The target is an Immunity protein 63 domain-containing protein from Clostridium, possibly a single domain of it.

Target sequence: MNTIQELEAWLVKNCYSFQELTIGHHFAPEGIVIEEDGNRFNWCYSERGNKRILKSFDSEKELVDYAMDQLTADKWYKAHIIAFTFDEEKIKELEAYLSERKIGYERNDIPNYTKGRPAYRIFVFGCDIKKTEHLKARYMYA

Starting nanobody, numbered sequentially along the chain: QVQLVESGGGLVQAGGSLRLSCAASGSILRKNIVGWYRQAPGKQRELVAAINFLGNIYYADSVKGRFTLSRDNAKNTVYLQMNSLKPEDTAVYYCNVVRIRQYWGQGTQVTVSS

Predicted complex (target, then binder):
């Protein structure tokens, strides 16, 4: 794998979420930016309209190799939210559904999202999103 | 690339006070849900105090009236003022910020001797 375009295709094939990653045709409002800028190949961080270069390379392959190491080491680049609810019964229903089908997931609740109310969240990882995306209609913002 | 650093922990006698600080790179502590959690040995991590996306501040019942959460936007820092400390408050205290994922600091030890 030698090019940013090849890396982007690989990330799509491996069901990366692009929630915190800007590359090629994929944009995230905040997070990592993988880019070519003139003769440089950069790994950047973008936050609230400000971009700073974290690491810069002379070759595209060096950037791609570095990016592969970083993006494969942190499963949260493959994280997909499928539930965001204030209803504890719904989140338990979804956990039972996922467990019965042996689909890996993580709870990531926010204990005080609104005054006196936790927000319950479930994430799935990688290509398990293809098996679970239809569940968002029932469990996102329900 | 988000880093949260807690400080201000230590050993204090019951009835004493400590002020914890959470510093962050960038501007992540503004307008995000920010919280303080604690974990005592053998217990689950529990919410102590938090500011939500509406700016409202929540305190756990066990600390209400004794602890005060505040934010200094100029310093990109959140504080937890802990007064009237009890041995039960002994724990590692963690700063937390909620974005798409949650970000955690490494924690600061608070030990309250009787």

All structures and binding outcomes here are computer predictions, not measurements.

Round 1 makes the change p.Gln102Pro in the binder's CDR3, where the glutamine packs against and hydrogen-bonds to target Asn108 and also bonds to the backbone of target Asp109. This is predicted to improve binding greatly, and the variant becomes the current lead. Proline gives up those hydrogen bonds but rests against target Trp76 as well as Asn108, while binder Ile33 and Ala50 pick up contact with target Pro111. A stiffer loop and a ring laid against tryptophan probably outweigh the lost polar contacts.

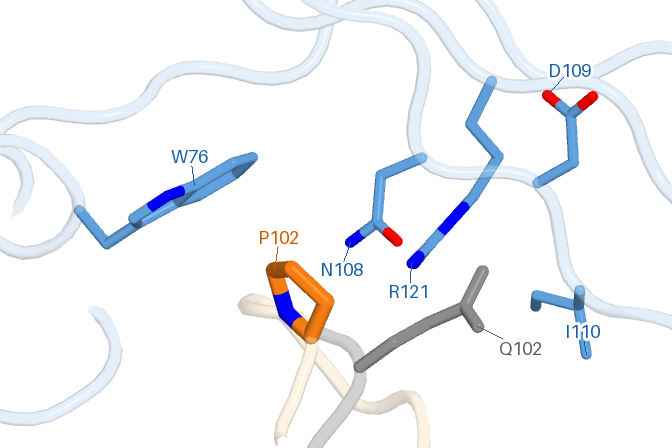
The change p.Gln102Pro near target Trp76, Asn108 and Asp109, with the old side chain gray, the new one orange and target residues blue. Only one of the repeated predictions is pictured each time, with dashes for its possible hydrogen bonds; the text follows the consensus of the predictions, so the two can differ.

Round 2 tries p.Ile100Asp, also in CDR3. The isoleucine lies against target Gln19 and Glu20, with a backbone hydrogen bond to target Asn108. The variant comes out far behind in the prediction and is dropped. Aspartate loses the packing and holds on only through its backbone, now bonded to target Arg121. A short, negative side chain beside the target's Glu20 likely adds repulsion while covering little surface.

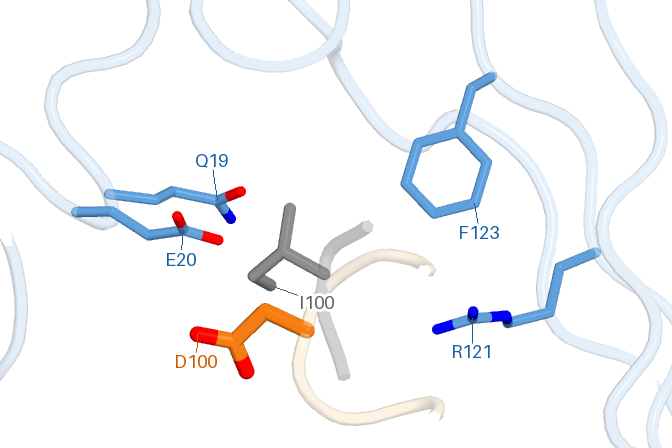
The change p.Ile100Asp with target Gln19, Glu20, Arg121 and Phe123.

In round 3, p.Ile100Phe replaces the same isoleucine, still resting on target Gln19 and Glu20. Predicted binding improves by a wide margin, making this the current lead. Phenylalanine keeps both neighbors and extends to Ala79 and Phe123 in the target's strands, and its backbone bonds to target Arg121. The ring seems to fill a partly hydrophobic recess that isoleucine could not span.

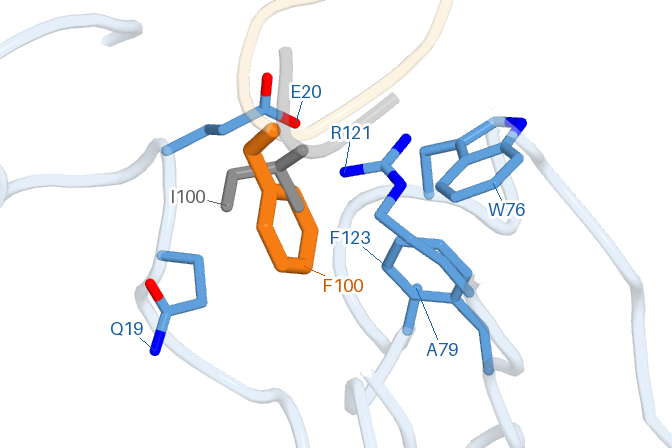
The change p.Ile100Phe among target Gln19, Glu20, Ala79 and Phe123.

Round 4 turns to p.Arg101Lys. This CDR3 arginine forms salt bridges with target Glu20 and Asp74 and packs along target Glu20 and Trp76. The change is predicted to impair binding, so arginine stays. Lysine preserves the packing and the bridge to Asp74 but loses the one to Glu20. Arginine's broad guanidinium group can probably serve both acids in a way that a single amino group cannot.

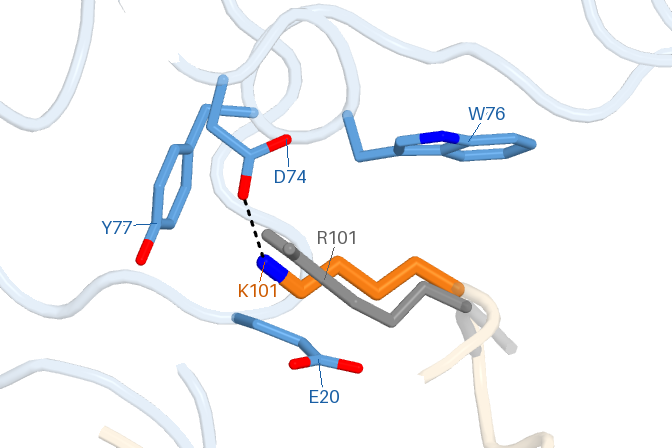
The change p.Arg101Lys beside target Glu20, Asp74 and Trp76.

Round 5 tests p.Ile51Met in CDR2, where the isoleucine only grazes target Asn112. The prediction puts this variant behind the current lead, and it is set aside. Methionine makes the same marginal contact, so the interface offers no explanation.

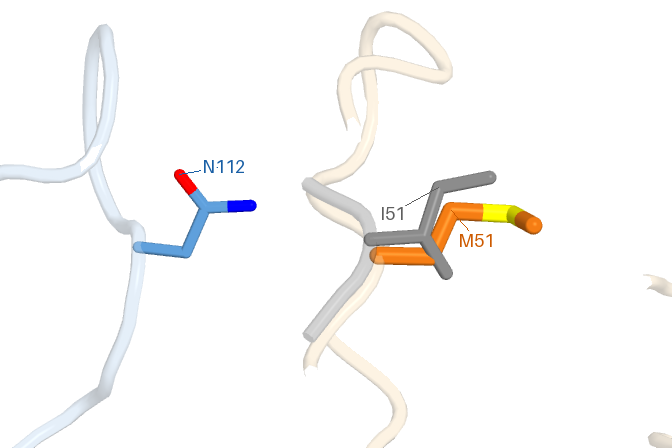
The change p.Ile51Met near target Asn112.

With p.Phe100Gln, round 6 replaces the binder ring that contacts target Gln19, Glu20, Ala79 and Phe123. The change is predicted to impair binding severely and is not kept. Glutamine reaches Gln19 and Phe123 but leaves Glu20 and Ala79, and binder Arg99 and Tyr103 lose their links to target Glu47 and Glu20, respectively. Even without a charge, a flexible polar side chain appears to fill this site poorly.

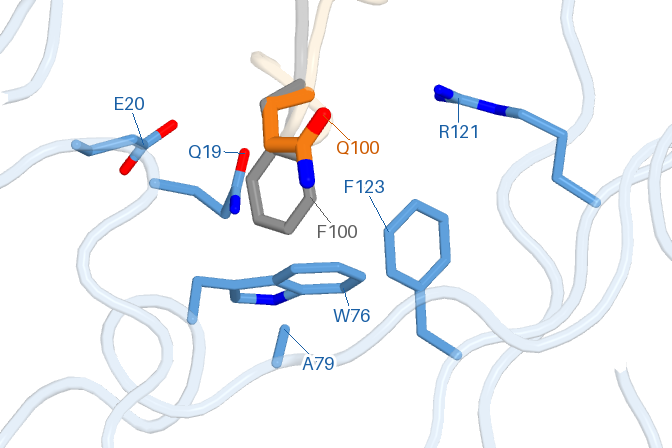
The change p.Phe100Gln with target Gln19, Glu20, Ala79 and Phe123.

Round 7 makes p.Tyr103Phe at the end of CDR3, where the tyrosine hydrogen-bonds to target Glu20. Predicted binding is essentially unchanged, and the current lead stands. Without the hydroxyl, the ring hardly meets Glu20, which suggests that the bond contributes little.

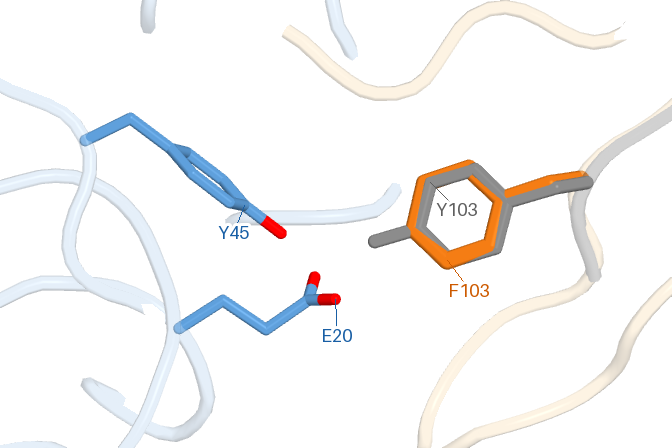
The change p.Tyr103Phe with target Glu20 and Tyr45.

Round 8 introduces p.Val98Pro at a CDR3 valine that sits against target Ile110. The variant comes out ahead in the prediction and takes over as the current lead. Proline keeps the Ile110 contact, and the backbones of binder Arg99 and Phe100 now bond to target Asn108. In exchange, Arg99 leaves target Glu47 and Phe100 loses its bond to target Arg121. Proline may hold the loop in a shape that suits the target's backbone-binding groups while still supplying a compact nonpolar surface.

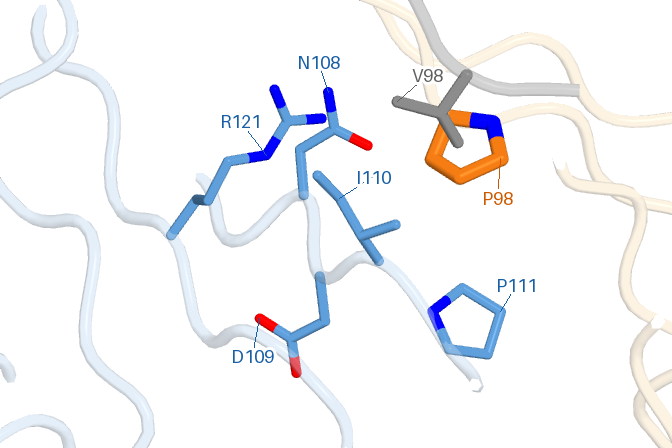
The change p.Val98Pro beside target Asn108, Ile110 and Arg121.

Round 9 applies p.Pro98Leu to that proline, which packs against target Ile110. Here the prediction falls far behind, and proline is retained. Leucine also touches Ile110, but despite some new hydrogen bonds elsewhere, binder Ile33, Ala50 and Tyr58 lose contacts with target Pro111, Asn112 and Gly116, respectively. A bulkier residue without proline's restraint may shift how the binder sits on this target loop.

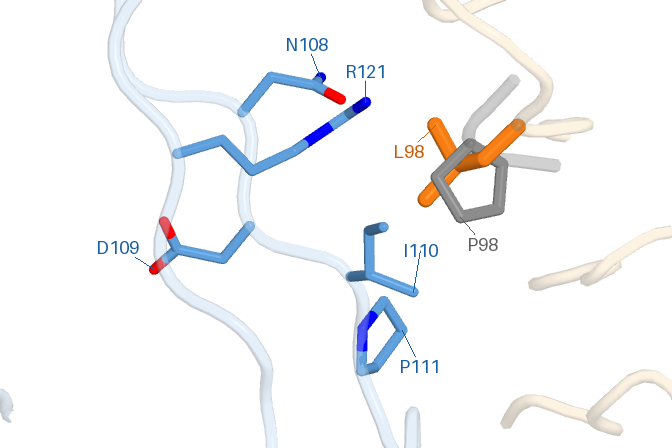
The change p.Pro98Leu with target Ile110 and Pro111.

Round 10 moves to CDR1 with p.Ile33Tyr. The isoleucine nestles against target Ile110, Pro111 and Tyr113. The change is predicted to impair binding and goes no further. Tyrosine keeps Ile110 and Tyr113, adds target Asn112 and hydrogen-bonds to the Tyr113 backbone, but it loses Pro111, and binder Tyr58 parts from target Gly116. The larger ring seems to spoil a snug nonpolar fit by more than its new bond repays.

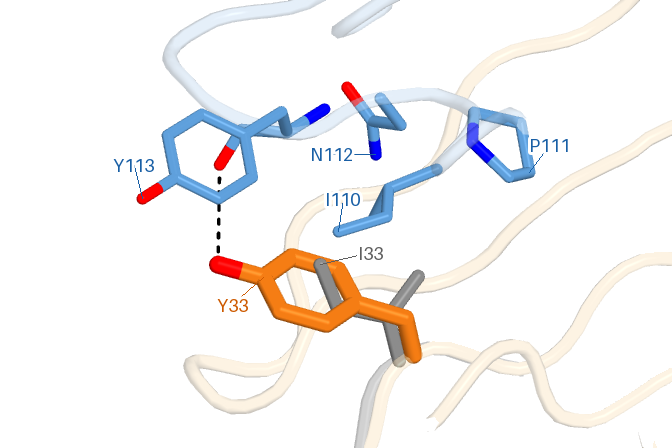
The change p.Ile33Tyr against target Ile110, Pro111, Asn112 and Tyr113.

In round 11 the change is p.Tyr58Met, at a CDR2 tyrosine lying on target Asn112 and Gly116. The two designs come out level in the prediction, so tyrosine remains. Methionine covers the same residues, suggesting that this contact does not depend on an aromatic ring.

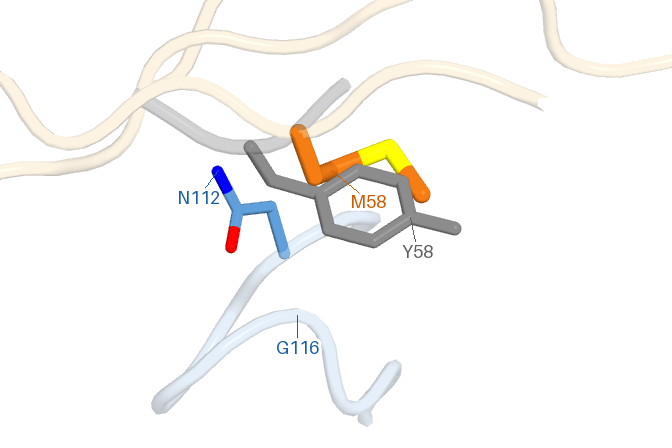
The change p.Tyr58Met with target Asn112 and Gly116.

Round 12 repeats p.Tyr103Phe, now in a lead whose tyrosine only brushes target Glu20. It makes no appreciable difference to predicted binding and is not adopted. Phenylalanine has no lasting contact with the target, consistent with a peripheral position.

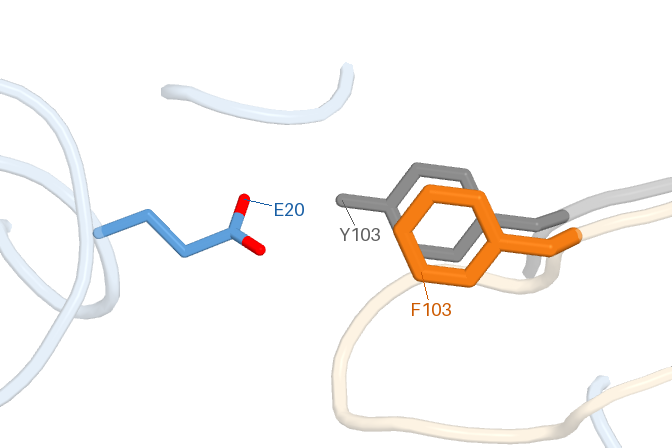
The change p.Tyr103Phe near target Glu20.

Round 13 tries p.Asn96Asp at the base of CDR3, where the asparagine makes only glancing contact with target Pro111. The variant comes out far behind in the prediction and is discarded. Aspartate has no steady target contact, and binder Arg99 loses its backbone bond to target Asn108. These small differences hardly explain the size of the drop, though a charge here might unsettle the loop.

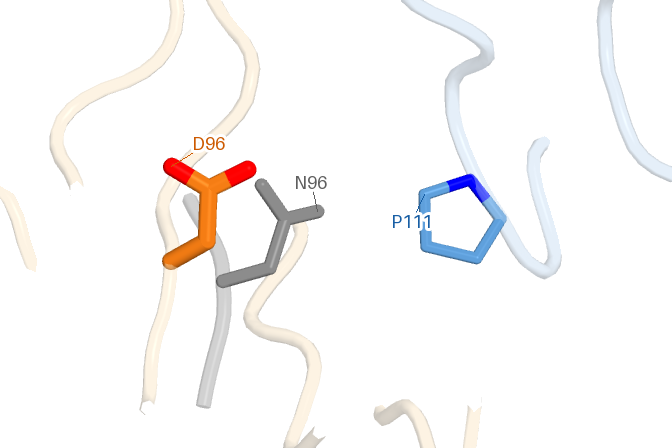
The change p.Asn96Asp near target Pro111.

Round 14 makes p.Phe100Tyr at the binder ring lying among target Gln19, Glu20, Ala79 and Phe123. Predicted binding holds about steady, and phenylalanine stays in the current lead. Tyrosine keeps those contacts, adds target Ile81 and hydrogen-bonds to the backbones of Ala79 and Ile81. The shared ring probably does most of the work, with the new bonds perhaps just offsetting the cost of taking a hydroxyl out of water.

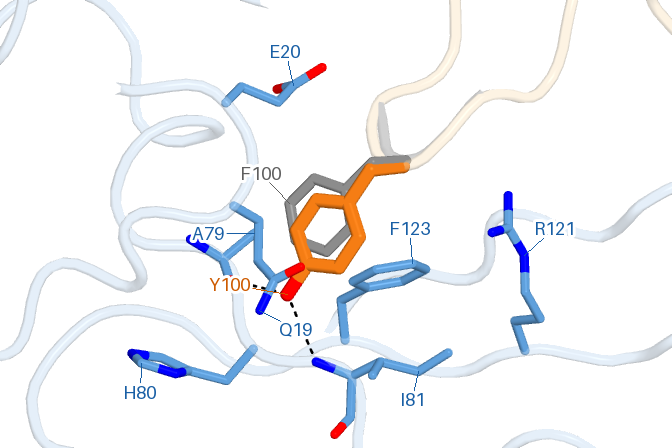
The change p.Phe100Tyr among target Gln19, Glu20, Ala79, Ile81 and Phe123.

Round 15 tests p.Pro98Gly, removing the binder ring that rests on target Ile110. This is predicted to impair binding sharply, and the current lead is kept. Glycine makes no stable contact, and binder Arg99 and Phe100 lose their backbone bonds to target Asn108, although other bonds form elsewhere. Taken with valine and leucine, the result suggests that the position needs both a compact side chain and a restrained backbone.

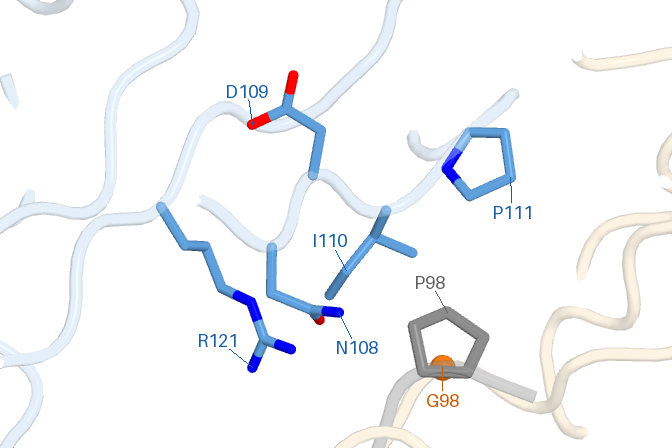
The change p.Pro98Gly with target Asn108, Ile110 and Arg121.

In round 16, p.Arg99Lys alters a CDR3 arginine that forms a salt bridge with target Glu30 and backbone hydrogen bonds with target Asn108 and Arg121. The variant comes out about even in the prediction, and arginine is left in place. Lysine reproduces all these interactions. Unlike binder position 101, this one pairs with a single acid, so either cation seems sufficient.

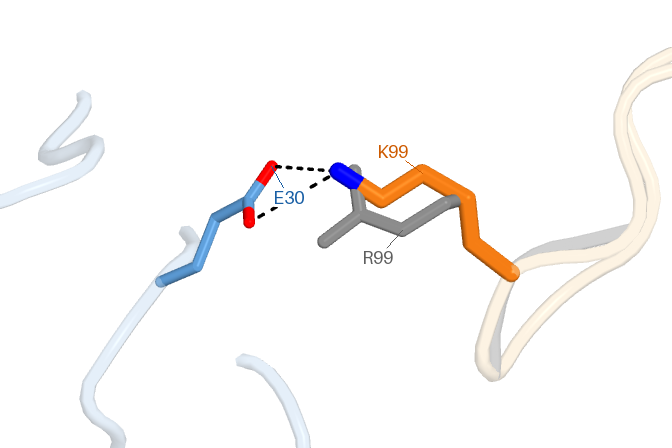
The change p.Arg99Lys beside target Glu30.

Round 17 makes p.Phe100Leu, exchanging the ring that contacts target Gln19, Glu20, Ala79 and Phe123 for a branched chain. The change is predicted to impair binding and is not carried forward. Leucine touches only Glu20, and neighboring binder Arg101 loses its salt bridge to that residue. As with isoleucine, hydrophobicity without the reach of a ring appears to be insufficient.

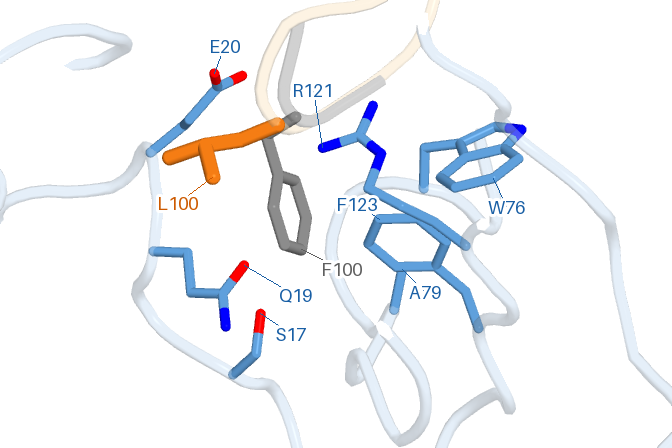
The change p.Phe100Leu with target Gln19, Glu20, Ala79 and Phe123.

The best design overall is the lead from round 8, p.Val98Pro + p.Ile100Phe + p.Gln102Pro. It comes out far ahead of the starting nanobody in the prediction, and its interface is modelled with confidence.

Final sequence: QVQLVESGGGLVQAGGSLRLSCAASGSILRKNIVGWYRQAPGKQRELVAAINFLGNIYYADSVKGRFTLSRDNAKNTVYLQMNSLKPEDTAVYYCNVPRFRPYWGQGTQVTVSS

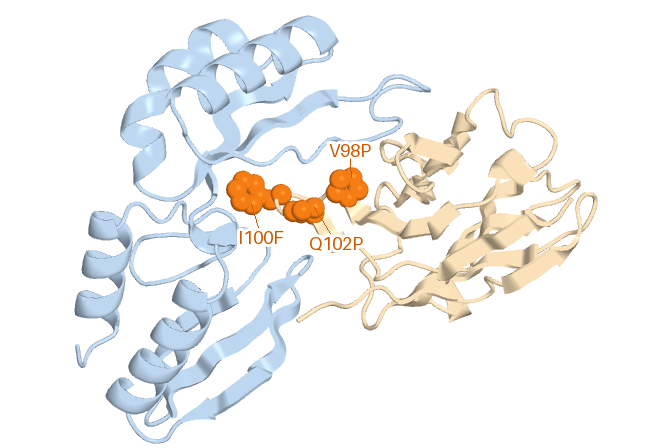
The whole final complex, with the target pale blue, the binder pale orange and the side chains that differ from the start as orange spheres.

Against this target, the predictions favor an interface centered on binder residues 98 to 102. Position 100 does best with phenylalanine or tyrosine, reaching past target Gln19 and Glu20 to Ala79 and Phe123. Prolines are favored on either side, at 98 against target Ile110 and at 102 against target Trp76 and Asn108. Between them, position 101 prefers arginine to bridge target Glu20 and Asp74, while 99 accepts arginine or lysine opposite target Glu30. Binder Ile33 and CDR2 complete the interface along the target loop from Ile110 to Gly116, with methionine tolerated at binder position 58 and phenylalanine at the peripheral 103.

The predictions disfavor aspartate, glutamine or a branched aliphatic residue at binder position 100, leucine or glycine at 98, lysine at 101 and tyrosine at 33. They also favor leaving binder Ile51 and Asn96 as they are, even though both lie almost clear of the target.